# Side-chain swaps in a minibinder against D-inositol-3-phosphate glycosyltransferase

Target, a D-inositol-3-phosphate glycosyltransferase sequence from a bioreactor metagenome: MPNGISPTSPDERDRERAIQTFHLPQNNVLLYCGQLNWKKNILRILQACALLKKDGRTFTLVLAGQGPDKQSIIDRAEELDLLGNILFTGHITDERLLNGLYQAATLFLFPSMYDTSGLVVKEAAAMGTPSAVVENSGAAEQIVDGQTGFICQDNDQSLLSVIEFALDHPNNTKSIGSNAKKALCVSWDCILDSVIERYEHLR

Starting binder, 72 residues: SEMEELLRQVEEMIEALERRLEEMKAEGIPDEDEFEAVLAALRALQAIRRAGGEGVPKEKIRRLLRVAREAA

Here is the predicted structure of the unmutated complex.
């Protein structure tokens, strides 16, 4: 999905609008965008955030999207005592608002082993926001760990360690995001081809 | 202009796909892959509208519109 990937530079006005719209803090925002589907390994996100909260850390986890597992994700977040830390935005159709949300995030979380390309990782990168992805995933193929993003193992402690690093070293994290923007952005032609191919495969 | 006509068609298709997505949500999203494909097409069209077509290959816009029209 080419959600918010654009040839234009990040726009601070879009970031400010997203913060105002969603009542976000200035810092410590963790973002996932995509289907609300357990196949995306959202359970890993919740379990790492539960450990983060147990460590006494302040954060907001934003889950942007729709999907069949939304209610069960809410139920699991409640079991983990995370509902006070999570914002469910639903579907965001306004591209500039979505771009602003990417910019407001300290770290984009995409631990999916299901996806082959991780287009949302490229969307976050276009807005200067680095992603945490899982080793051996499709999304990880284009990332150089510690330079253009973060590669973790598929376990709670590994993801937690990446999150804590990102929150503790915001300047390093922003620098990695700037590198990601340079390394991961794709042309309009590539984005459109990907969308058209996805749609045609449904036939 | 040719681009102005394409952008008009883009706007019409955005409205059609928004309605299609609402219908699919009302049905409980029986096909997740179809929902995601329609959503991806919608967001690409919205990005084209936002850019005013600048830098977007016209032939790719035409192809996207054709594919989306057949599915809507």
């Amino acid at each position: 999905m080419p959600n918010g990937i654009s040839p234009t530079s990040p726009d601070e006005r879009d970031r400010e609008r997203a913060i105002q719209t969603f009542h976000l803090p200035q810092n410590n925002v963790l973002l996932y965008c995509g289907q609300l589907n357990w196949k995306k390994n959202i359970l890993r996100i919740l379990q790492a955030c539960a450990l983060l909260k147990k460590d006494g850390r302040t954060f907001t986890l934003v889950l942007a999207g729709q999907g069949p597992d939304k209610q069960s994700i809410i139920d699991r977040a409640e079991e983990l005592d995370l509902l006070g830390n999570i914002l469910f935005t639903g579907h965001i159709t306004d591209e500039r608002l979505l771009n602003g949300l990417y910019q407001a995030a300290t770290l984009f979380l995409f631990p999916s082993m299901y996806d082959t390309s991780g287009l949302v990782v490229k969307e976050a990168a276009a807005m200067g926001t680095p992603s945490a992805v899982v080793e051996n995933s499709g999304a990880a193929e284009q990332i150089v760990d510690g330079q253009t993003g973060f590669i973790c193992q598929d376990n709670d402690q590994s993801l937690l360690s990446v999150i804590e690093f990102a929150l503790d070293h915001p300047n390093n994290t922003k620098s990695i995001g700037s590198n990601a923007k340079k390394a991961l952005c794709v042309s309009w032609d590539c984005i459109l081809d990907s969308v058209i191919e996805r749609y045609e495969h449904l036939r | 202009s040719e681009m102005e006509e394409l952008l008009r068609q883009v706007e019409e298709m955005i409205e059609a796909l928004e309605r299609r997505l609402e219908e699919m949500k009302a049905e409980g999203i029986p096909d997740e892959d179809e929902f995601e494909a329609v959503l991806a097409a919608l967001r690409a069209l919205q990005a084209i509208r936002r850019a005013g077509g600048e830098g977007v290959p016209k032939e790719k816009i035409r192809r996207l519109l054709r594919v989306a029209r057949e599915a809507a």

The binder's second and third helices lay against a target helix bearing W188, L192, I196 and Y199, a hydrophobic stretch bordered by acidic D189, D193 and E200. The second helix also reached target Q35, P68 and the segment from I92 to R96. All structures and binding effects here were predicted by computation, and none was measured.

## Trial 1: R43→P/A71→G

R43→P/A71→G ranked lower than the starting design, and the complex could not be modelled with confidence. Binder R43 had hydrogen-bonded to the backbone of target I92, and A71 had rested on target Y199. Proline and glycine both tend to destabilize helices, so either swap could have been responsible.

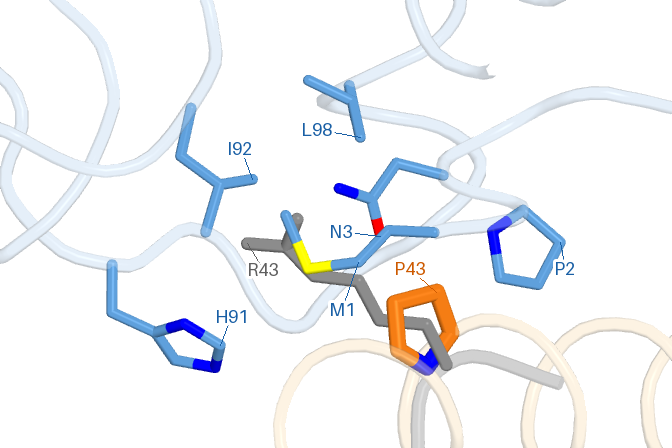
R43→P, with the variant laid onto the earlier pose, showing the old side chain in gray, the new in orange and target residues including H91, I92 and L98 in blue. Throughout, dashed lines are the polar contacts of just the one model drawn; the text counts only contacts that most of the models share.

## Trial 2: V56→T

V56→T was a far poorer predicted binder than the start. The valine, in a binder loop, had packed against target W188, and the variant had no reliable pose. Threonine has a similar shape but trades a methyl for a hydroxyl, which probably suited this hydrophobic contact badly.

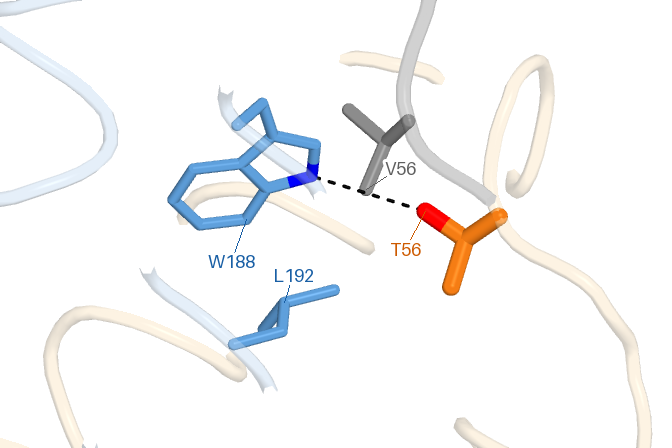
V56→T beside target W188 and L192.

## Trial 3: L64→Y

L64→Y ranked far worse, again without a dependable pose. The leucine in the binder's third helix had met target I196, and a long, rigid tyrosine may not have fitted that space.

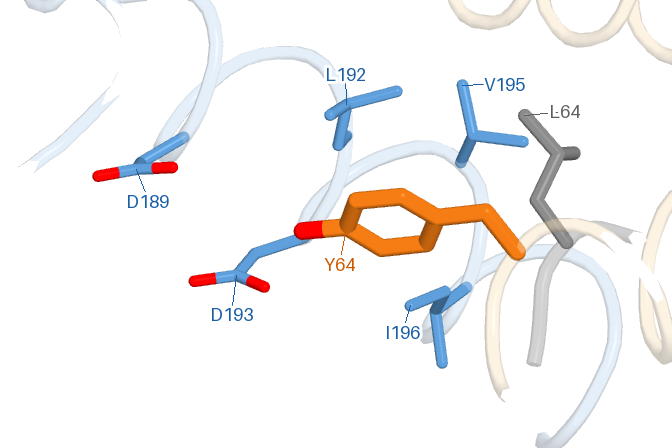
L64→Y near target L192, V195 and I196.

## Trial 4: R50→L

R50→L was predicted to be deleterious. In the binder's second helix, R50 had formed a salt bridge with target E95 while lying against the like-charged R96. Leucine touched target T8 instead, suggesting that the salt bridge was worth more than relief from the repulsion.

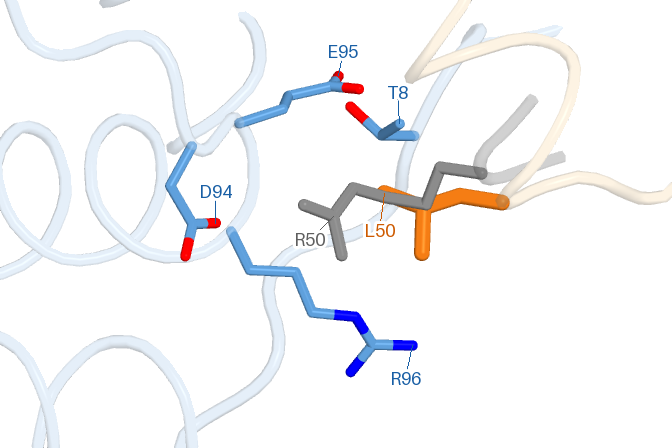
R50→L with target T8, E95 and R96.

## Trial 5: R50→Y

R50→Y also ranked lower, and its placement was uncertain. Like leucine, tyrosine had no positive charge to offer target E95, a plausible common cause. The starting design remained the running best.

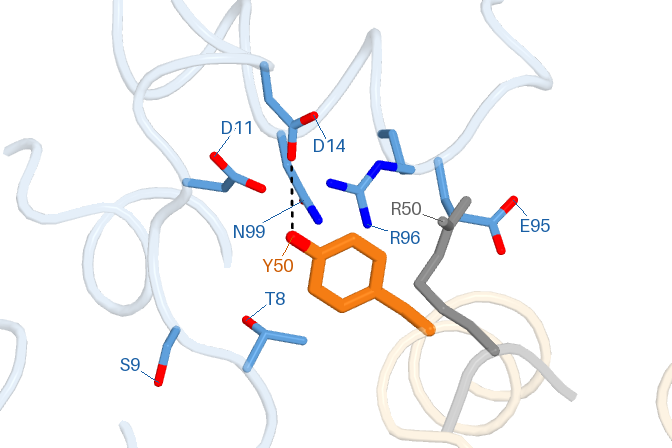
R50→Y among target T8, E95, R96 and N99.

## Trial 6: L42→Y

L42→Y ranked far higher and became the running best. The leucine in the binder's second helix had only grazed target T93, whereas tyrosine packed against it, and binder R43 gained contact with T93 too. The larger ring probably helped seat the helix against this target loop.

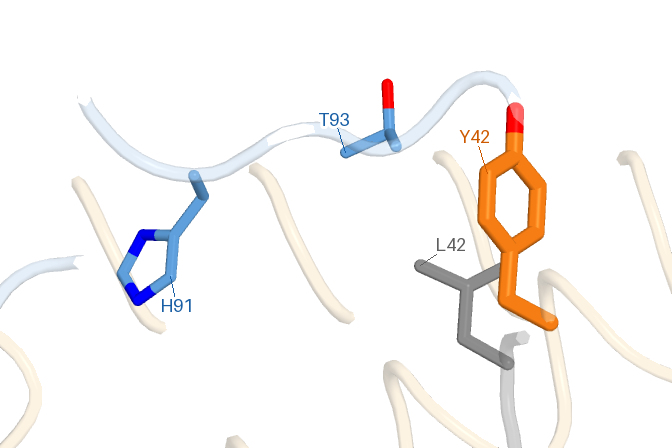
L42→Y beside target H91 and T93.

## Trial 7: K25→E/A44→Q

K25→E/A44→Q was predicted to be beneficial, and both swaps were carried forward. In the binder's first helix, E25 reached target H91, where lysine had made no lasting contact. In the second, A44 had touched target V195, while the longer glutamine lay against I191 and L192.

Binder D33 gained a salt bridge to target K39, and binder E36 made polar contacts with target Q35 and R198, although binder A51 left target W188. Neither swap was tested alone, so the credit could not be divided.

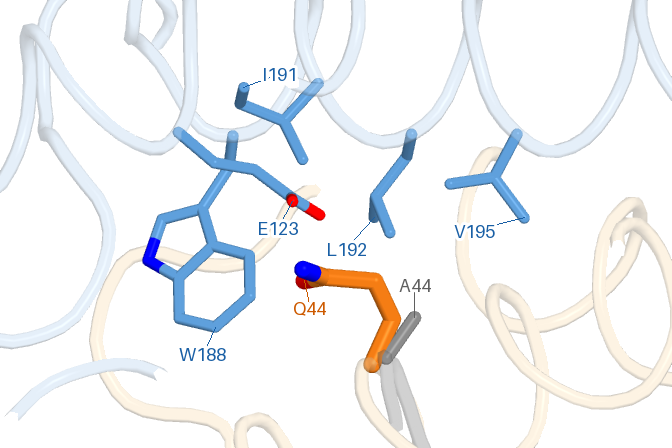
A44→Q near target I191, L192 and V195.

## Trial 8: D33→E

D33→E was predicted to be neutral and was not kept. Either acid in the binder's second helix hydrogen-bonded to target Q35 and paired with K39, so the extra length apparently added nothing. Binder V38 lost contact with target Y199 at no evident cost.

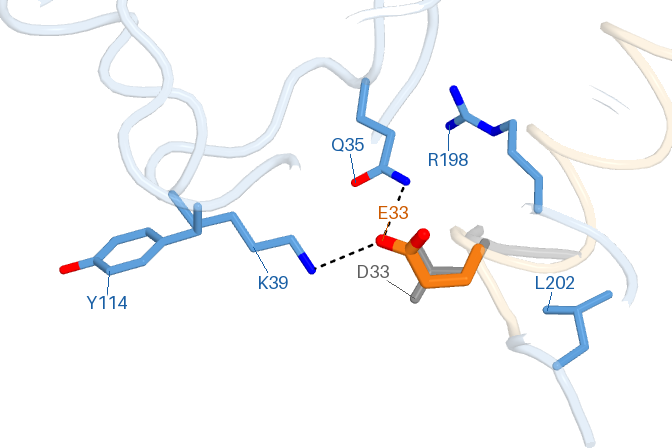
D33→E with target Q35 and K39.

## Trial 9: A41→I

A41→I was a better predicted binder and became the running best. Alanine in the binder's second helix had touched only target Y199, while isoleucine reached both V195 and Y199, probably filling spare room on that hydrophobic surface. Binder Q44 also gained contact with V195, and the design improved even though binder E36 lost its polar contacts with target Q35 and R198.

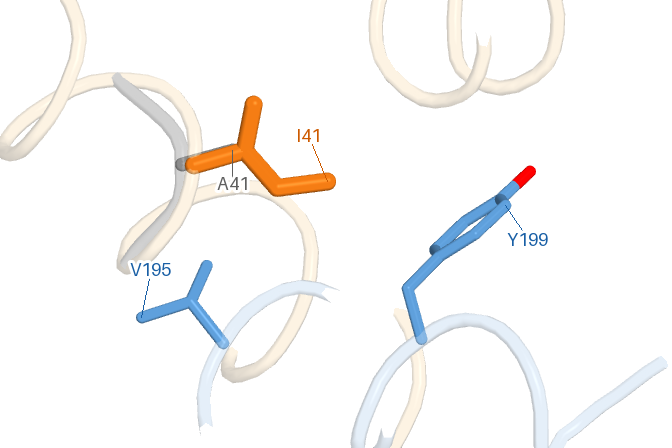
A41→I against target V195 and Y199.

## Trial 10: E32→Q

E32→Q ranked about level with the running best and was set aside. At the start of the binder's second helix, both side chains lay against target Q35, G67 and P68, suggesting that the charge mattered little.

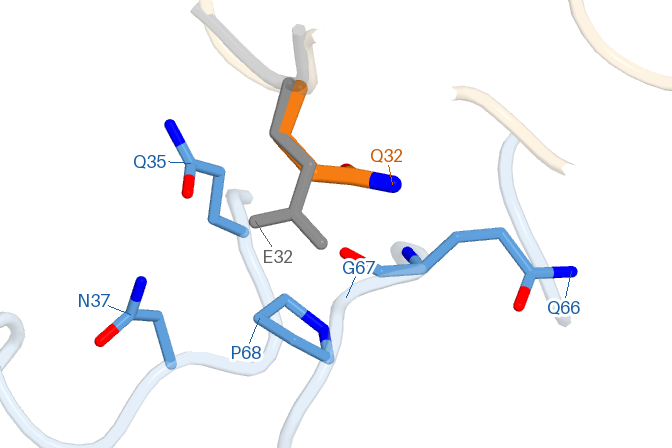
E32→Q near target Q35, G67 and P68.

## Trial 11: A47→L

A47→L was predicted to be strongly deleterious. Alanine in the binder's second helix had sat against target W188, and leucine kept that contact while adding T8 and E95. However, binder R43 lost its packing on target T93 and E95. The extra bulk may have disturbed a close fit, outweighing the new contacts.

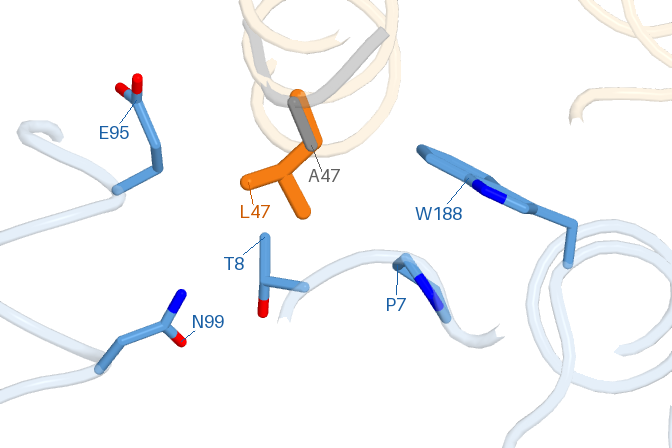
A47→L among target T8, E95 and W188.

## Trial 12: Y42→R/K60→E

Y42→R/K60→E ranked far lower. Binder R42 only brushed target H91 and I92, giving up tyrosine's contact with T93. In the third helix, E60 still touched target D189 and L192, but lysine's salt bridge to D193 became a meeting of like charges. Binder R43 also left target I92, T93 and E95 for a salt bridge with E123. Either swap could explain the decline.

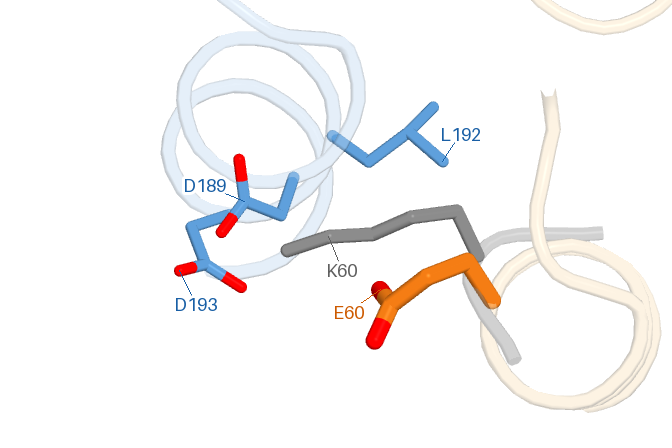
K60→E beside target D189, L192 and D193.

## Trial 13: E36→T

E36→T made essentially no difference to the ranking and was not adopted. Glutamate in the binder's second helix had leaned on target Q35, whereas threonine scarcely reached Q35 or R198. That contact seemed to contribute little.

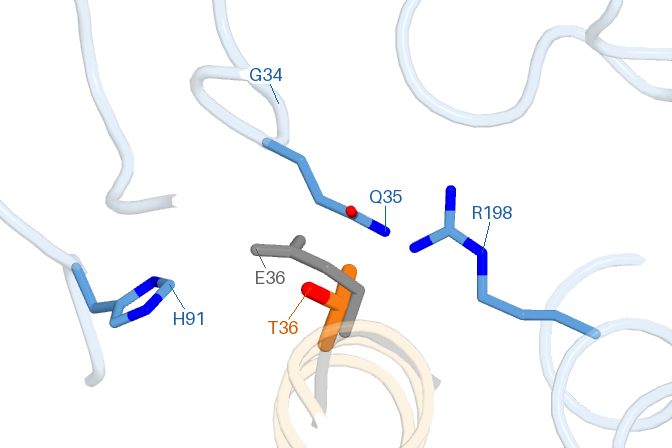
E36→T near target Q35 and R198.

## Trial 14: R63→F

R63→F was a poorer predicted binder. Phenylalanine in the binder's third helix preserved the contact with target I196 but lost the salt bridge to D193. Arginine probably suited this border because it offered both a hydrocarbon stem and a charged tip.

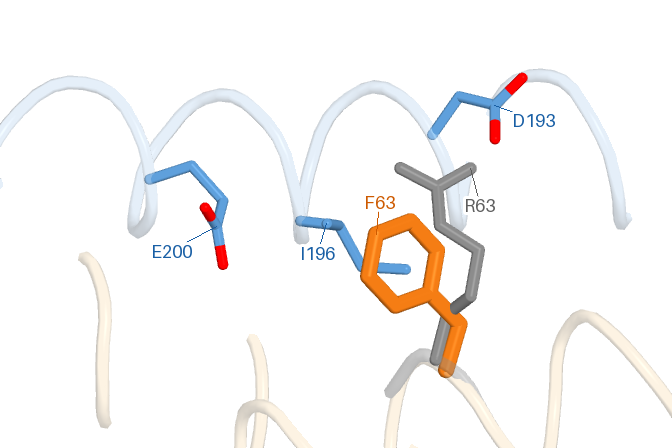
R63→F with target D193, I196 and E200.

## Trial 15: V56→W

V56→W ranked much worse. Tryptophan in the binder's loop kept valine's contact with target W188 and added P7 and L192. Meanwhile, binder A47 and I48 lost W188, and binder Q44 lost target I191, so the large ring may have displaced the second helix. Together with V56→T, this suggested that the position needed a compact, nonpolar side chain.

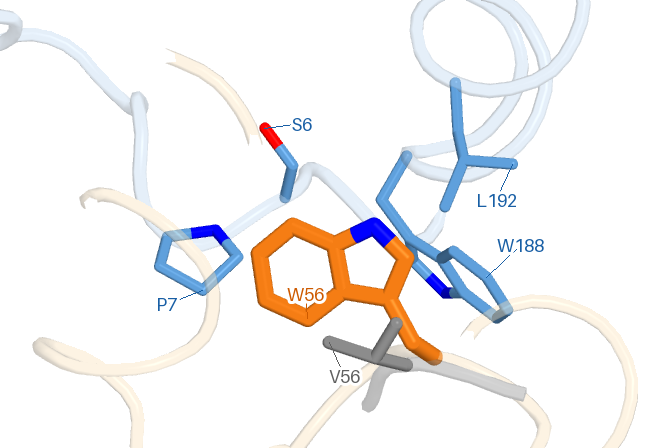
V56→W near target P7, W188 and L192.

## Trial 16: R43→V

R43→V was predicted to be highly deleterious. Arginine in the binder's second helix had hydrogen-bonded to the backbone of target I92 and lain along T93, E95 and L98. Valine held no persistent contact, and binder Q46 lost its hydrogen bonds to the backbone of target T93 and E95. Arginine's reach and polar tip, which proline also lacked, probably anchored this region.

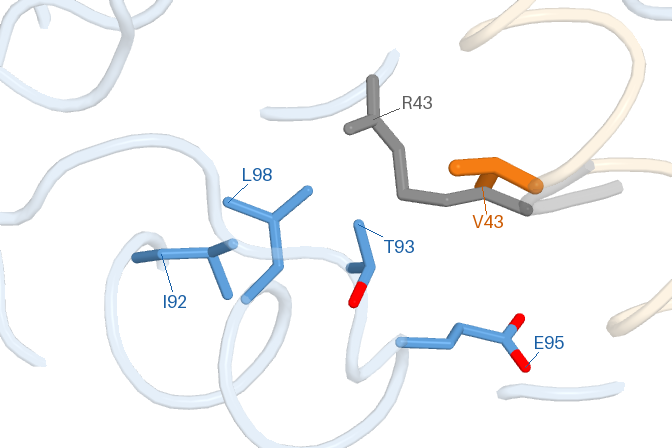
R43→V with target I92, T93, E95 and L98.

## Trial 17: E32→D/A71→L

E32→D/A71→L ranked below the running best. Binder D32 kept target Q35 and P68, lost G67, and hydrogen-bonded to Q35 and N37. Near the binder's C-terminus, L71 still touched target Y199 but lacked alanine's backbone hydrogen bond to it. Elsewhere, binder E70 gained a hydrogen bond to Y199, while binder Q44 and V67 lost target V195 and E200, respectively. These mixed changes did not single out a cause.

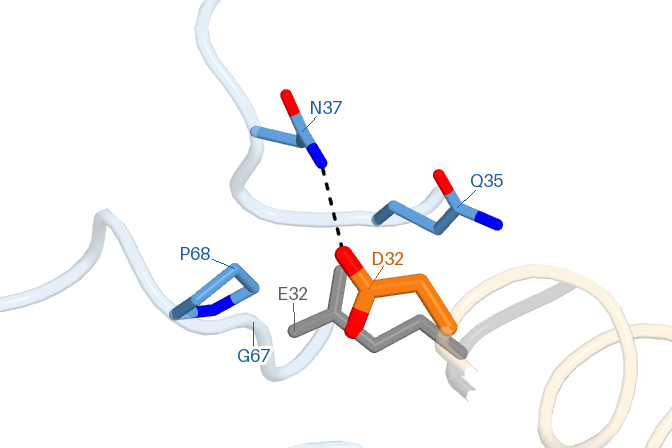
E32→D near target Q35, N37, G67 and P68.

## The final design

The best design overall came from trial 9 and carried K25→E/A41→I/L42→Y/A44→Q. It ranked far above the start, with a confidently predicted interface, although binder E25 no longer showed a steady target contact.

Final binder: SEMEELLRQVEEMIEALERRLEEMEAEGIPDEDEFEAVLAIYRQLQAIRRAGGEGVPKEKIRRLLRVAREAA

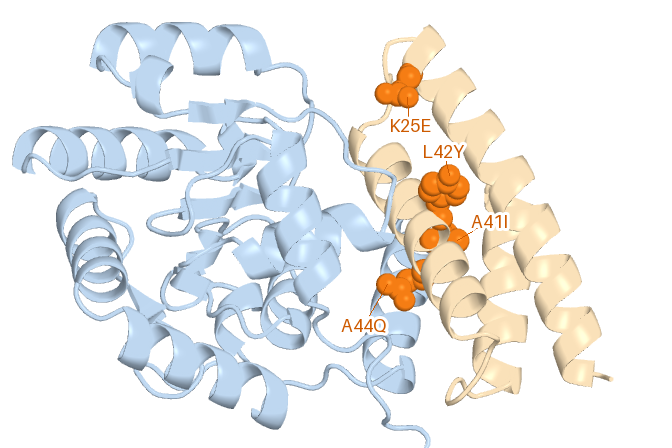
The final complex, with the target in pale blue, the binder in pale orange and side chains that differ from the start as orange spheres.

## What the target wants

Along the target's hydrophobic helix, the predictions favored closely matched sizes: binder I41 against V195 and Y199, L64 against I196, and compact A47 and V56 against W188. Binder Q44 lay on target I191, L192 and V195, but its benefit was seen only together with E25.

Around target I92 to E95, they favored tyrosine at binder position 42 and a long hydrogen-bond donor, arginine, at 43. They also favored positive side chains facing the target's acids: binder R50 at E95, and R63 at D193, alongside K60, which was only changed in a pair. Binder positions 32, 33 and 36 tolerated the single polar swaps tried.

The predictions argued against extra bulk at binder positions 47, 56 and 64, a hydroxyl at 56, a short side chain at 43, and uncharged replacements for R50 or R63. Added contacts were a poor guide when they came at the expense of existing ones at target W188 or the I92 to E95 segment.